User: A tyrosine sits on a helix at the binding site of this target, a dihydroneopterin aldolase/epimerase domain-containing protein from Puia. The binder is an antibody Fv.

Target: MVTVQLHNLLFSGRHGVFKEELATGNTFEVSLDVSYDESGRPFSGLDSIVNYVILFDIIKERMHQPSPLLEKIAEEIILKIRDQYPFVLEVVLSIYKLQAPIGNFQGKAGMTLRKKFTK

Starting design: VH: QVQLVQSGAEVKKPGSSVKVSCKASGGTGSDLDISWVRQAPGQGLEWMGWILTMLRMKNYAQKFQGRVIITADESSNTAYMELNSLKSEDTAVYYCAKIINRITFTPGKFTTKYSVIWGQGTMVTVSS VL: DIVLTQTPLSLPVSLGDQASISCRSSQSLLYSNGKNYLHWYLQKPGQSPKLLIYKASNRASGVPDRFSGSGSGTDFTLKISRVEAEDLGVYFCSQGGGGPPQTFGAGTKLELK

Structure prediction before any mutation:
């Protein structure tokens, strides 16, 4: 089992349902794990390799467009990664707001979505 | 915008080696991911191998294992394919190729616009 | 070990004809994500191959809409609705994850009668 990782990626975006979030935007931190079985890859060409530059482009392109739900962002990214690399067995994506609109909050708040796939 | 320019034609004797270069220009990244394909006169296309420099990975087709060496020089943005122990059946045009994936997201949909950029080809003739 | 078999190997046409080229794979190219990993290229004499159709039915950038791809699993078809002079050459199917291919069909030469 090989896991390709992109961790602590920072993006600005207008994601959420509160008017303040949509107006001012937030900084989001994204972490991604993409796992596959190195012995079970169906191709020997370049597109059989999980390329983290491609993974970054997927995350970047999605994070630049607003959504009211982080869970939808995560699902769309995960399913696109599986579309790009059909041999991927598991994707774990975390999205955190760094400026959560919760009173005296110091820290980050977010979600993790894990999806497992069969070949 | 991305272009691949290969080295010129070569004439070689059996048993010798050839090294074909493929210089990438006009790209937006430093990533040099090149696939090599050959085509004997009047024949179909035959994959030889690839290199992905960012991940320090390469792979060779089984037919060419032990005879082919694919390398890259990131400073010059140039990939190389070396084929050793040449035989007359290695007479072919040798191509390098690069995938371009243009990923965009519009509300509700990812789109991948896919293209493959090929070098102009390098004729390698093996004869006594 | 995937073998791609193209038919016909030669396809004589008149300009304006419809042309149809078949590619059969020894193994299914349909993956659990619902996509078929079969692609079509055109190579004109003295030129490098050019991608026409990727993942069975998607036209590459700049490819006219007279080209269409169809099929699933093991049987695939490339159609040209009205052949133009610039369409003449050799058509190859290939299989892979959508990149420079690792297995090719033998080719179909589209040529004038």
């Amino acid at each position: 089992m090989v896991t390709v990782q992109l961790h602590n990626l920072l993006f600005s975006g207008r994601h959420g349902v509160f008017k303040e979030e949509l107006a001012t935007g937030n900084t989001f931190e994204v972490s991604l794990d993409v796992s596959y079985d190195e012995s079970g890859r169906p191709f020997s060409g370049l597109d059989s390799i999980v390329n983290y530059v491609i993974l970054f482009d997927i995350i970047k392109e999605r994070m630049h467009q607003p959504s009211p739900l982080l869970e939808k962002i995560a699902e769309e990214i995960i399913l696109k990664i599986r579309d790009q690399y059909p041999f991927v067995l598991e994707v774990v994506l975390s999205i955190y707001k760094l400026q959560a609109p919760i009173g005296n909050f110091q820290g980050k708040a977010g979600m993790t979505l894990r999806k497992k796939f069969t070949k | 915008q991305v272009q691949l320019v290969q080295s010129g034609a070569e004439v070689k004797k059996p048993g010798s080696s050839v090294k074909v270069s493929c210089k990438a220009s006009g790209g937006t990244g430093s990533d040099l991911d090149i696939s090599w394909v050959r085509q004997a006169p009047g024949q179909g296309l035959e994959w030889m191998g690839w290199i992905l420099t960012m991940l320090r990975m390469k792979n060779y087709a089984q037919k060419f294992q032990g005879r082919v060496i694919i390398t890259a020089d990131e400073s010059s943005n140039t990939a190389y394919m070396e084929l050793n122990s040449l035989k007359s059946e290695d007479t072919a045009v040798y191509y390098c190729a690069k995938i371009i994936n243009r990923i965009t997201f519009t509300p509700g949909k990812f789109t991948t616009k896919y293209s493959v950029i090929w070098g102009q080809g390098t004729m390698v003739t093996v004869s006594s | 070990d995937i073998v791609l078999t193209q038919t016909p190997l030669s396809l004589p046409v008149s300009l304006g004809d419809q042309a149809s080229i078949s590619c059969r794979s020894s193994q299914s190219l349909l993956y659990s994500n619902g996509k078929n990993y079969l692609h079509w290229y055109l190579q004109k004499p003295g030129q490098s191959p050019k991608l026409l159709i990727y993942k069975a039915s998607n036209r590459a950038s700049g490819v006219p809409d007279r080209f269409s791809g169809s099929g699933s699993g093991t049987d695939f078809t490339l159609k040209i609705s009205r052949v133009e002079a610039e369409d003449l050459g050799v058509y190859f199917c290939s299989q892979g994850g959508g990149g420079p291919p690792q297995t090719f069909g033998a080719g179909t030469k589209l040529e004038l009668k």

How does it sit?

Model: All structures and binding outcomes here are computed, and none is measured. Numbering runs sequentially along each chain; binder residues are marked heavy or light. Heavy CDR-H2 covers that tyrosine, the target's Y52, along with L46 and I49. CDR-H3 lies across the target's helices, and light CDR-L1 reaches its D83 and P86. Each trial changes the parent sequence, the best design so far.

User: Does predicted binding get worse or better with heavy I103Q?

Model: Far worse, most likely. Heavy I103 in CDR-H3 rests against the target's I58, whereas the glutamine variant has no reliable placement. A polar amide probably suits that greasy contact poorly.

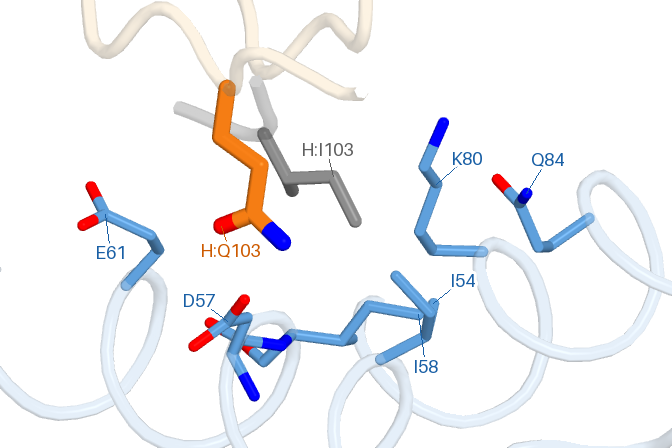
Heavy I103Q overlaid on the parent's pose near target I58, with the old side chain gray, the new orange and target residues blue. Only one of the repeated predictions is pictured each time, with dashes for its possible hydrogen bonds; the discussion ignores those that don't recur across predictions.

User: What is your best estimate for heavy L55Y?

Model: It strengthens binding, by this estimate, and becomes the parent sequence. The CDR-H2 leucine touches only the target's Y52. Tyrosine also covers I49 and V50 and hydrogen-bonds to the V50 backbone, while heavy M54 picks up the target's N51. A broad ring with a polar tip seems to suit this loop's mix of hydrophobic side chains and accessible backbone.

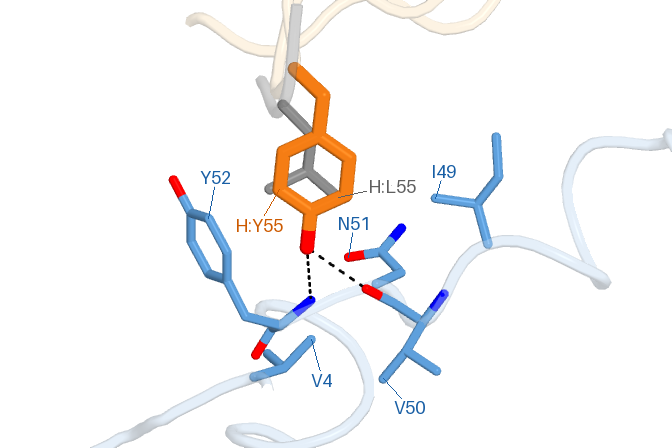
Heavy L55Y beside target I49, V50 and Y52.

User: Evaluate heavy I103K: better binder, worse or equivalent?

Model: A far worse binder, as predicted. Isoleucine's contact with the target's I58 gives way to an uncertain pose. Despite the target's acidic D57 and E61 nearby, lysine fails like glutamine, suggesting a need for a nonpolar side chain.

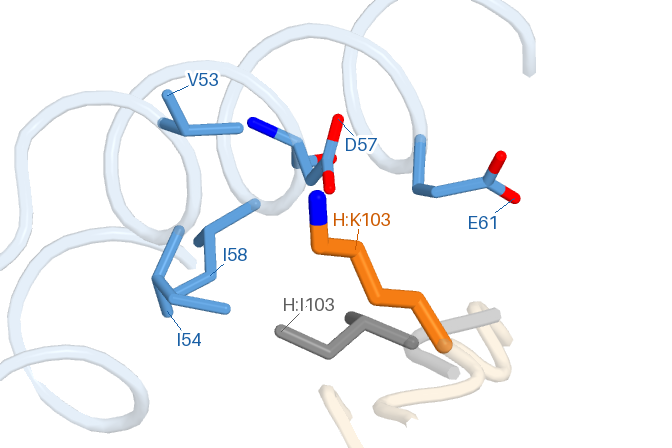
Heavy I103K overlaid on the parent's pose near target D57, I58 and E61.

User: Does heavy F110M reduce the expected affinity?

Model: Yes, it is expected to fall sharply. This CDR-H3 phenylalanine spans the target's I58, R62, E76, I77 and K80; methionine keeps only I58 and K80. Contacts gained elsewhere don't compensate. Hydrophobicity alone seems insufficient, and the flat ring probably bridges the helices better.

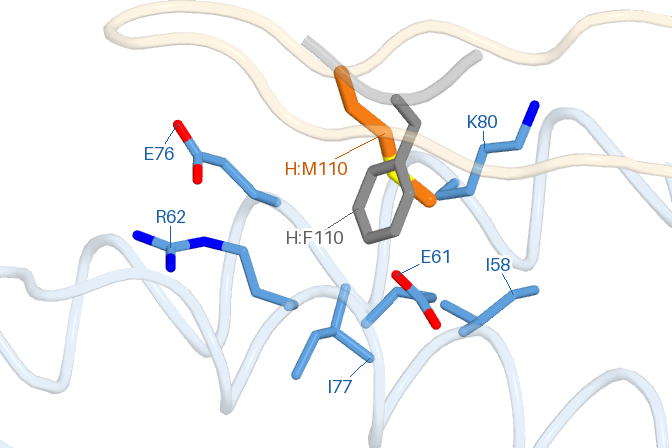
Heavy F110M among target I58, R62, E76, I77 and K80.

User: Following heavy F110Q, heavy T112W and light N33F, how does the binder compare with the parent sequence?

Model: It is predicted to bind far worse, with no dependable pose. Besides removing the ring, these changes replace heavy T112, which hydrogen-bonds to the target's K80, and light N33, which bonds to its D83 backbone. Any of these losses could matter.

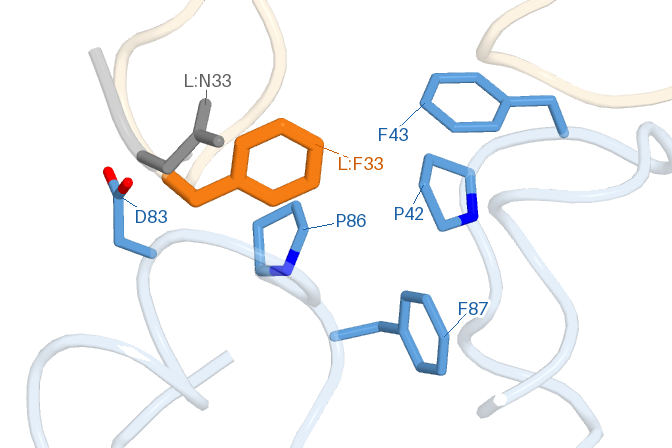
Light N33F overlaid on the parent's pose near target D83 and P86.

User: Is binding likely to get worse or better with heavy Y55F, F105N and G108D?

Model: Much worse, most likely, and the pose is unresolved. Heavy position 55 loses its hydroxyl, and heavy F105 loses the ring lying against the target's E61, R62, Q65 and E76. Heavy D108 might also be repelled by E76, which the glycine grazes. The effects can't be separated.

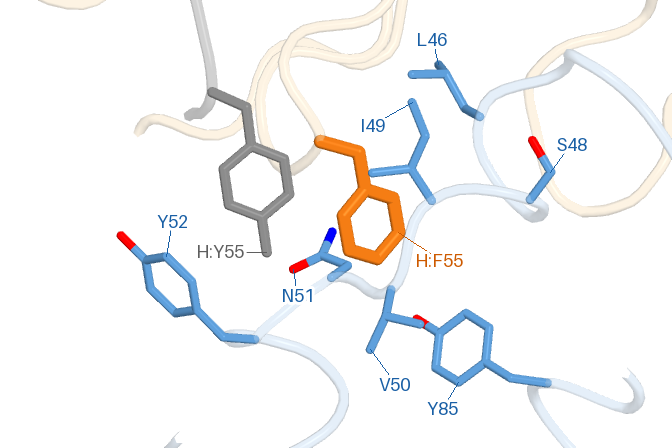
Heavy Y55F overlaid on the parent's pose near target I49, V50 and Y52.

User: Would you estimate that heavy L52I, heavy F110Y and light P101N strengthen, weaken or preserve binding?

Model: They weaken it greatly, by this estimate. In the parent, heavy L52 meets the target's L46 and I49, heavy F110 bridges the helices, and light P101 touches the target's S44. Although the heavy changes are conservative, the variant has no convincing pose, so contacts can't identify the cause.

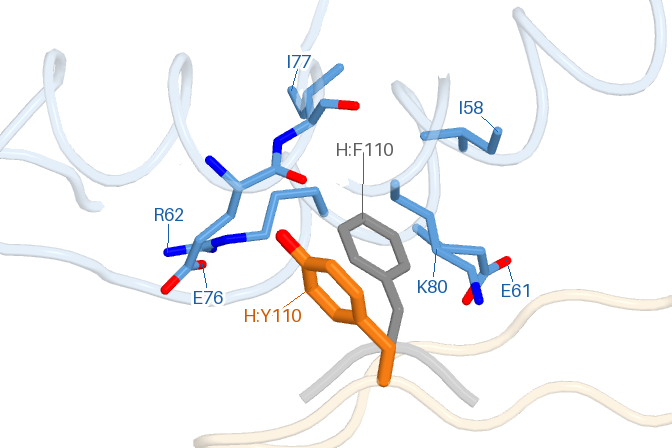
Heavy F110Y near target I58, R62, E76 and K80.

User: Evaluate heavy Y55L with light Y31F and G97D.

Model: A much worse binder in the prediction, with no settled pose. Leucine already serves in the starting design, so the light changes probably contribute. Light Y31, against the target's P42 and F43, loses its hydroxyl, and light D97 brings a like charge toward the target's D47.

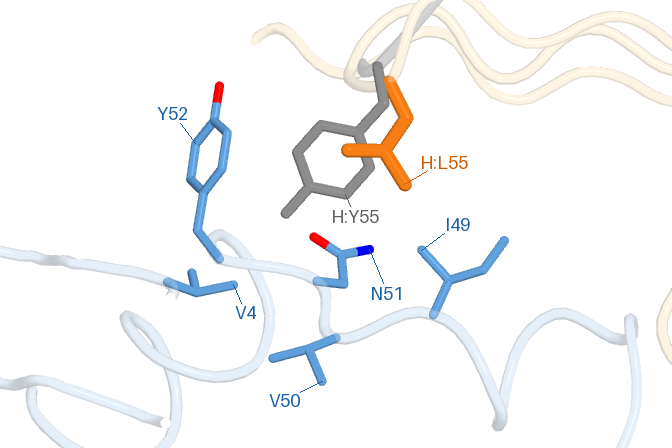
Heavy Y55L beside target I49, V50 and Y52.

User: Do heavy D31R, W50Q and F110Y reduce predicted affinity?

Model: Yes, predicted affinity drops steeply, and the placement is uncertain. Heavy D31 only brushes the target's V53, but heavy W50 covers its L46 and I49, where glutamine offers much less hydrophobic surface. Heavy F110Y again has company, so its own effect remains unknown.

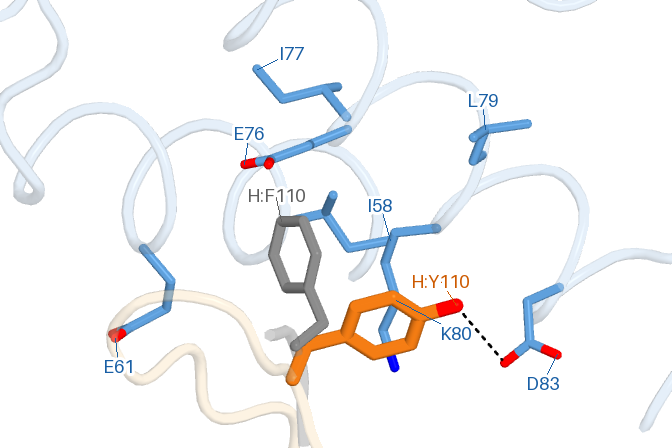
Heavy F110Y near target I58, E76, I77 and K80.

User: Following heavy M54Q with light K35N and G97L, how does the binder compare?

Model: It is modelled to bind far worse than the parent sequence. Heavy M54 lies against the target's N51, Y52 and V53, which glutamine hardly reaches, and light N35 gives up lysine's salt bridge to the target's D83. Light L97 gains a backbone hydrogen bond with the target's L46, but the losses apparently outweigh it.

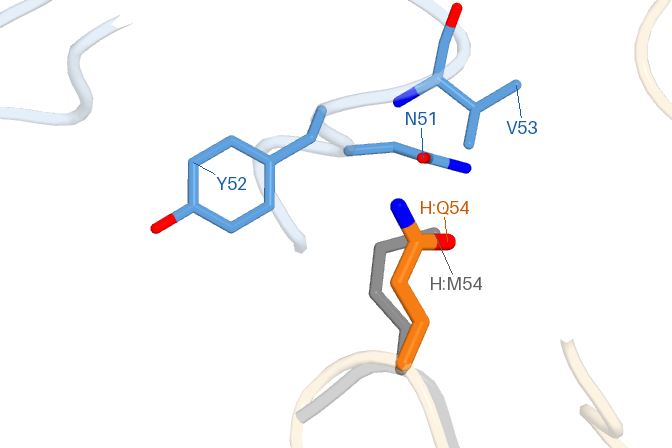
Heavy M54Q beside target N51, Y52 and V53.

User: Should binding get worse or better with heavy F105Q, light S32E and light P100N?

Model: Far worse, most likely, with no trustworthy pose. Heavy F105 again loses its ring, and light P100, whose backbone bonds to the target's L46, becomes more flexible. Light S32 only skims the target's R82 and P86. No single change can be blamed.

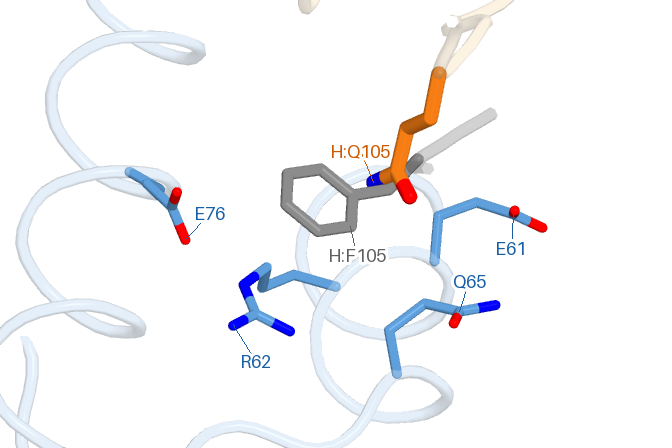
Heavy F105Q overlaid on the parent's pose near target E61, R62, Q65 and E76.

User: What is your estimate for heavy L52Q, heavy Y55H and light Y31F?

Model: They weaken binding greatly, by this estimate, and leave the pose in doubt. Both heavy changes put more polar side chains against the patch around the target's I49, plausibly a poor match. The light change, beside the target's P42 and F43, may also contribute.

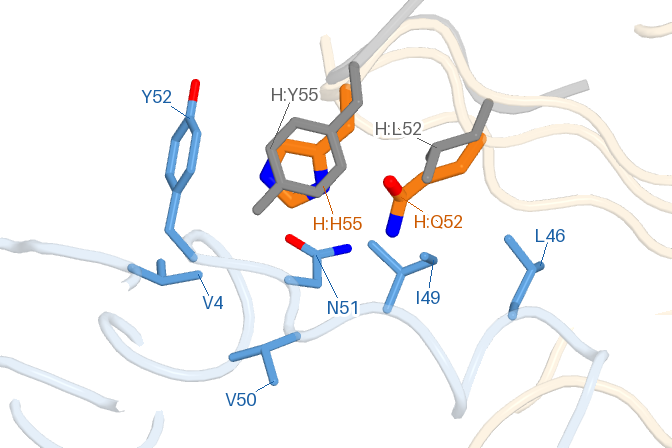
Heavy Y55H and L52Q near target L46, I49, V50 and Y52.

User: Evaluate heavy I99V, I103V and P107R.

Model: A better binder, as predicted, and all three carry forward. Heavy V99 meets the target's L46, where isoleucine has no steady contact, and heavy V103 keeps the nonpolar contact with I58. Heavy R107 has no lasting partner, while proline grazes the target's Q65. Light Y37 and Q95 gain the target's D47 and S44, respectively. The smaller valines may improve seating, but neither is tested alone.

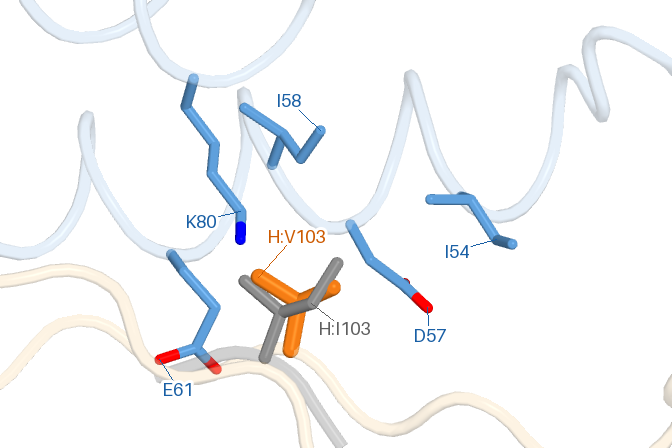
Heavy I103V beside target I54, I58 and E61.

User: Do light G97A, G98L and Q102S reduce the expected affinity?

Model: No, they are expected to raise it, giving a new parent sequence. In CDR-L3, light A97 sits against the target's L46, which glycine only brushes. Light positions 98 and 102 have no steady contact before or after. Light P100 gains the target's I49, while light Q95 loses its bond to S44. Replacing glycines may also stiffen the loop, though credit belongs to the set.

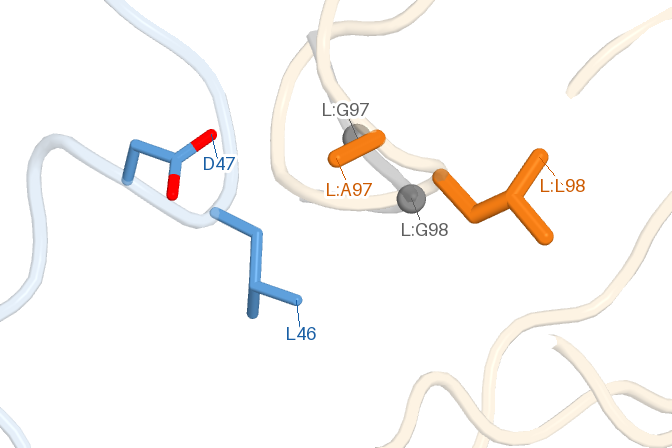
Light G97A and G98L near target L46 and D47.

User: Following heavy V99P, T104P and F105M, how does the binder compare?

Model: It is predicted to bind far worse than the parent sequence, without a clear pose. Heavy V99 touches the target's L46, heavy T104 grazes E61, and heavy F105 contacts E61, R62 and Q65. Two new prolines could distort CDR-H3, and the lost ring may add to that.

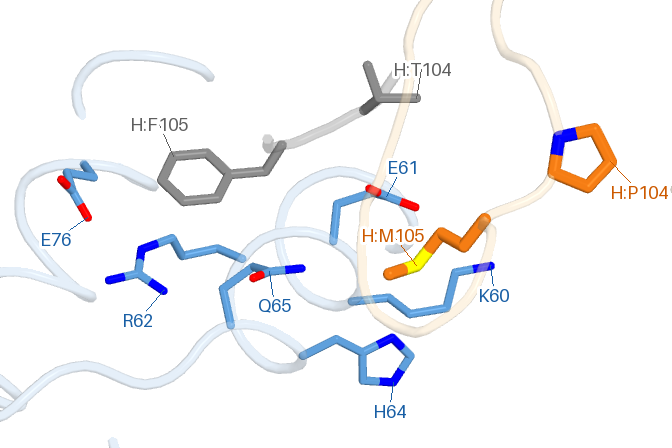
Heavy F105M and T104P overlaid on the parent's pose near target E61, R62 and Q65.

User: Does predicted binding get worse or better with light P101L?

Model: Worse, most likely. The proline only skims the target's S44 and G45, and leucine makes no steady contact. Yet the pose shifts: despite gains elsewhere, heavy V99 and light G96 lose the target's L46, and light Y37 loses D47. Proline probably helps by shaping CDR-L3.

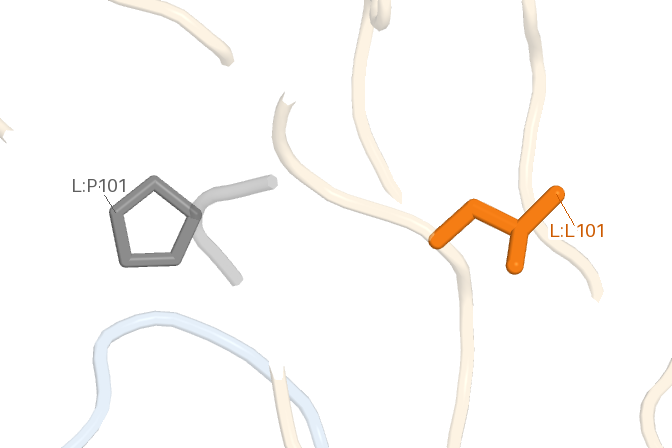
Light P101L, with the parent overlaid on the variant's pose and no target residue near enough to draw.

User: What is your estimate for heavy Y55P with light Y31M and Y37W?

Model: They weaken binding, by this estimate. Heavy P55 loses tyrosine's hold on the target's I49, V50 and Y52. Light M31 trades the target's P42 and F43 for P86, while light W37 keeps D47 and adds P86. The pose moves and CDR-L3 loses backbone bonds to the target's G45 and L46, which new contacts apparently can't offset.

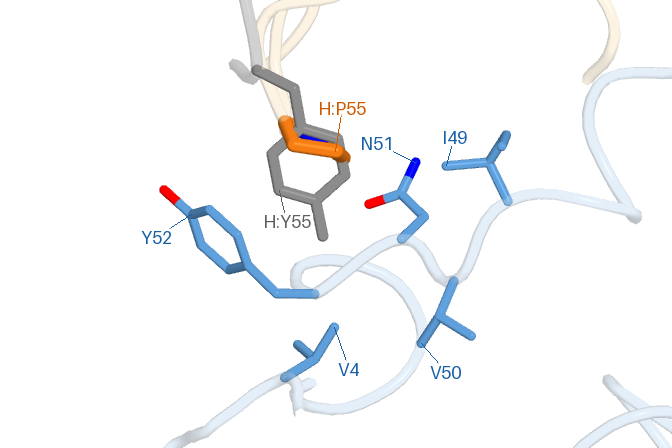
Heavy Y55P near target I49, V50 and Y52.

User: Which design is best overall?

Model: The one carrying heavy L55Y, I99V, I103V and P107R with light G97A, G98L and Q102S. It is predicted to bind far better than the start, with a confidently modelled interface.

Final design: VH: QVQLVQSGAEVKKPGSSVKVSCKASGGTGSDLDISWVRQAPGQGLEWMGWILTMYRMKNYAQKFQGRVIITADESSNTAYMELNSLKSEDTAVYYCAKVINRVTFTRGKFTTKYSVIWGQGTMVTVSS VL: DIVLTQTPLSLPVSLGDQASISCRSSQSLLYSNGKNYLHWYLQKPGQSPKLLIYKASNRASGVPDRFSGSGSGTDFTLKISRVEAEDLGVYFCSQGALGPPSTFGAGTKLELK

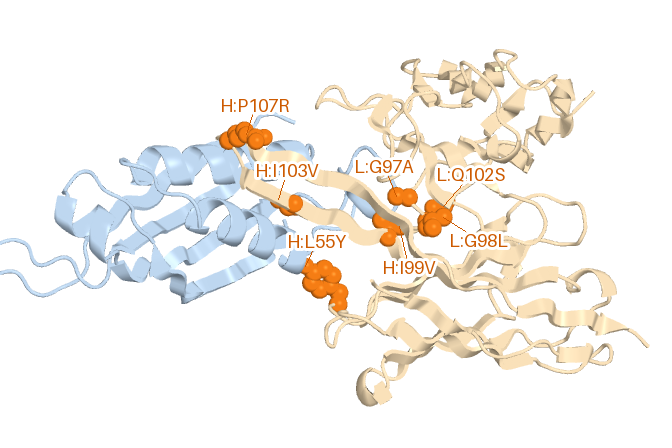
The whole final complex, with the target pale blue, the binder pale orange and side chains differing from the start as orange spheres.

User: What does this target want from a binder?

Model: The predictions favor hydrophobic cover over the target's L46, I49 and Y52, supplied by heavy W50, M54, Y55 and V99 and light A97 and P100. Tyrosine at heavy 55 adds hydrogen bonds to the target's backbone. Around the target's I58 and R62, they favor isoleucine or valine at heavy 103 and phenylalanine at heavy 110, and probably at heavy 105, which is never changed alone.

Polar partners complete the modelled interface: light K35 for the target's D83, heavy T112 for K80 and Q84, and heavy Y114 for D47. The clearest things to avoid are glutamine or lysine at heavy 103, methionine at heavy 110, and leucine in place of light P101. Polar replacements in the CDR-H2 patch and extra prolines in CDR-H3 also look unfavorable, though only combined changes support that.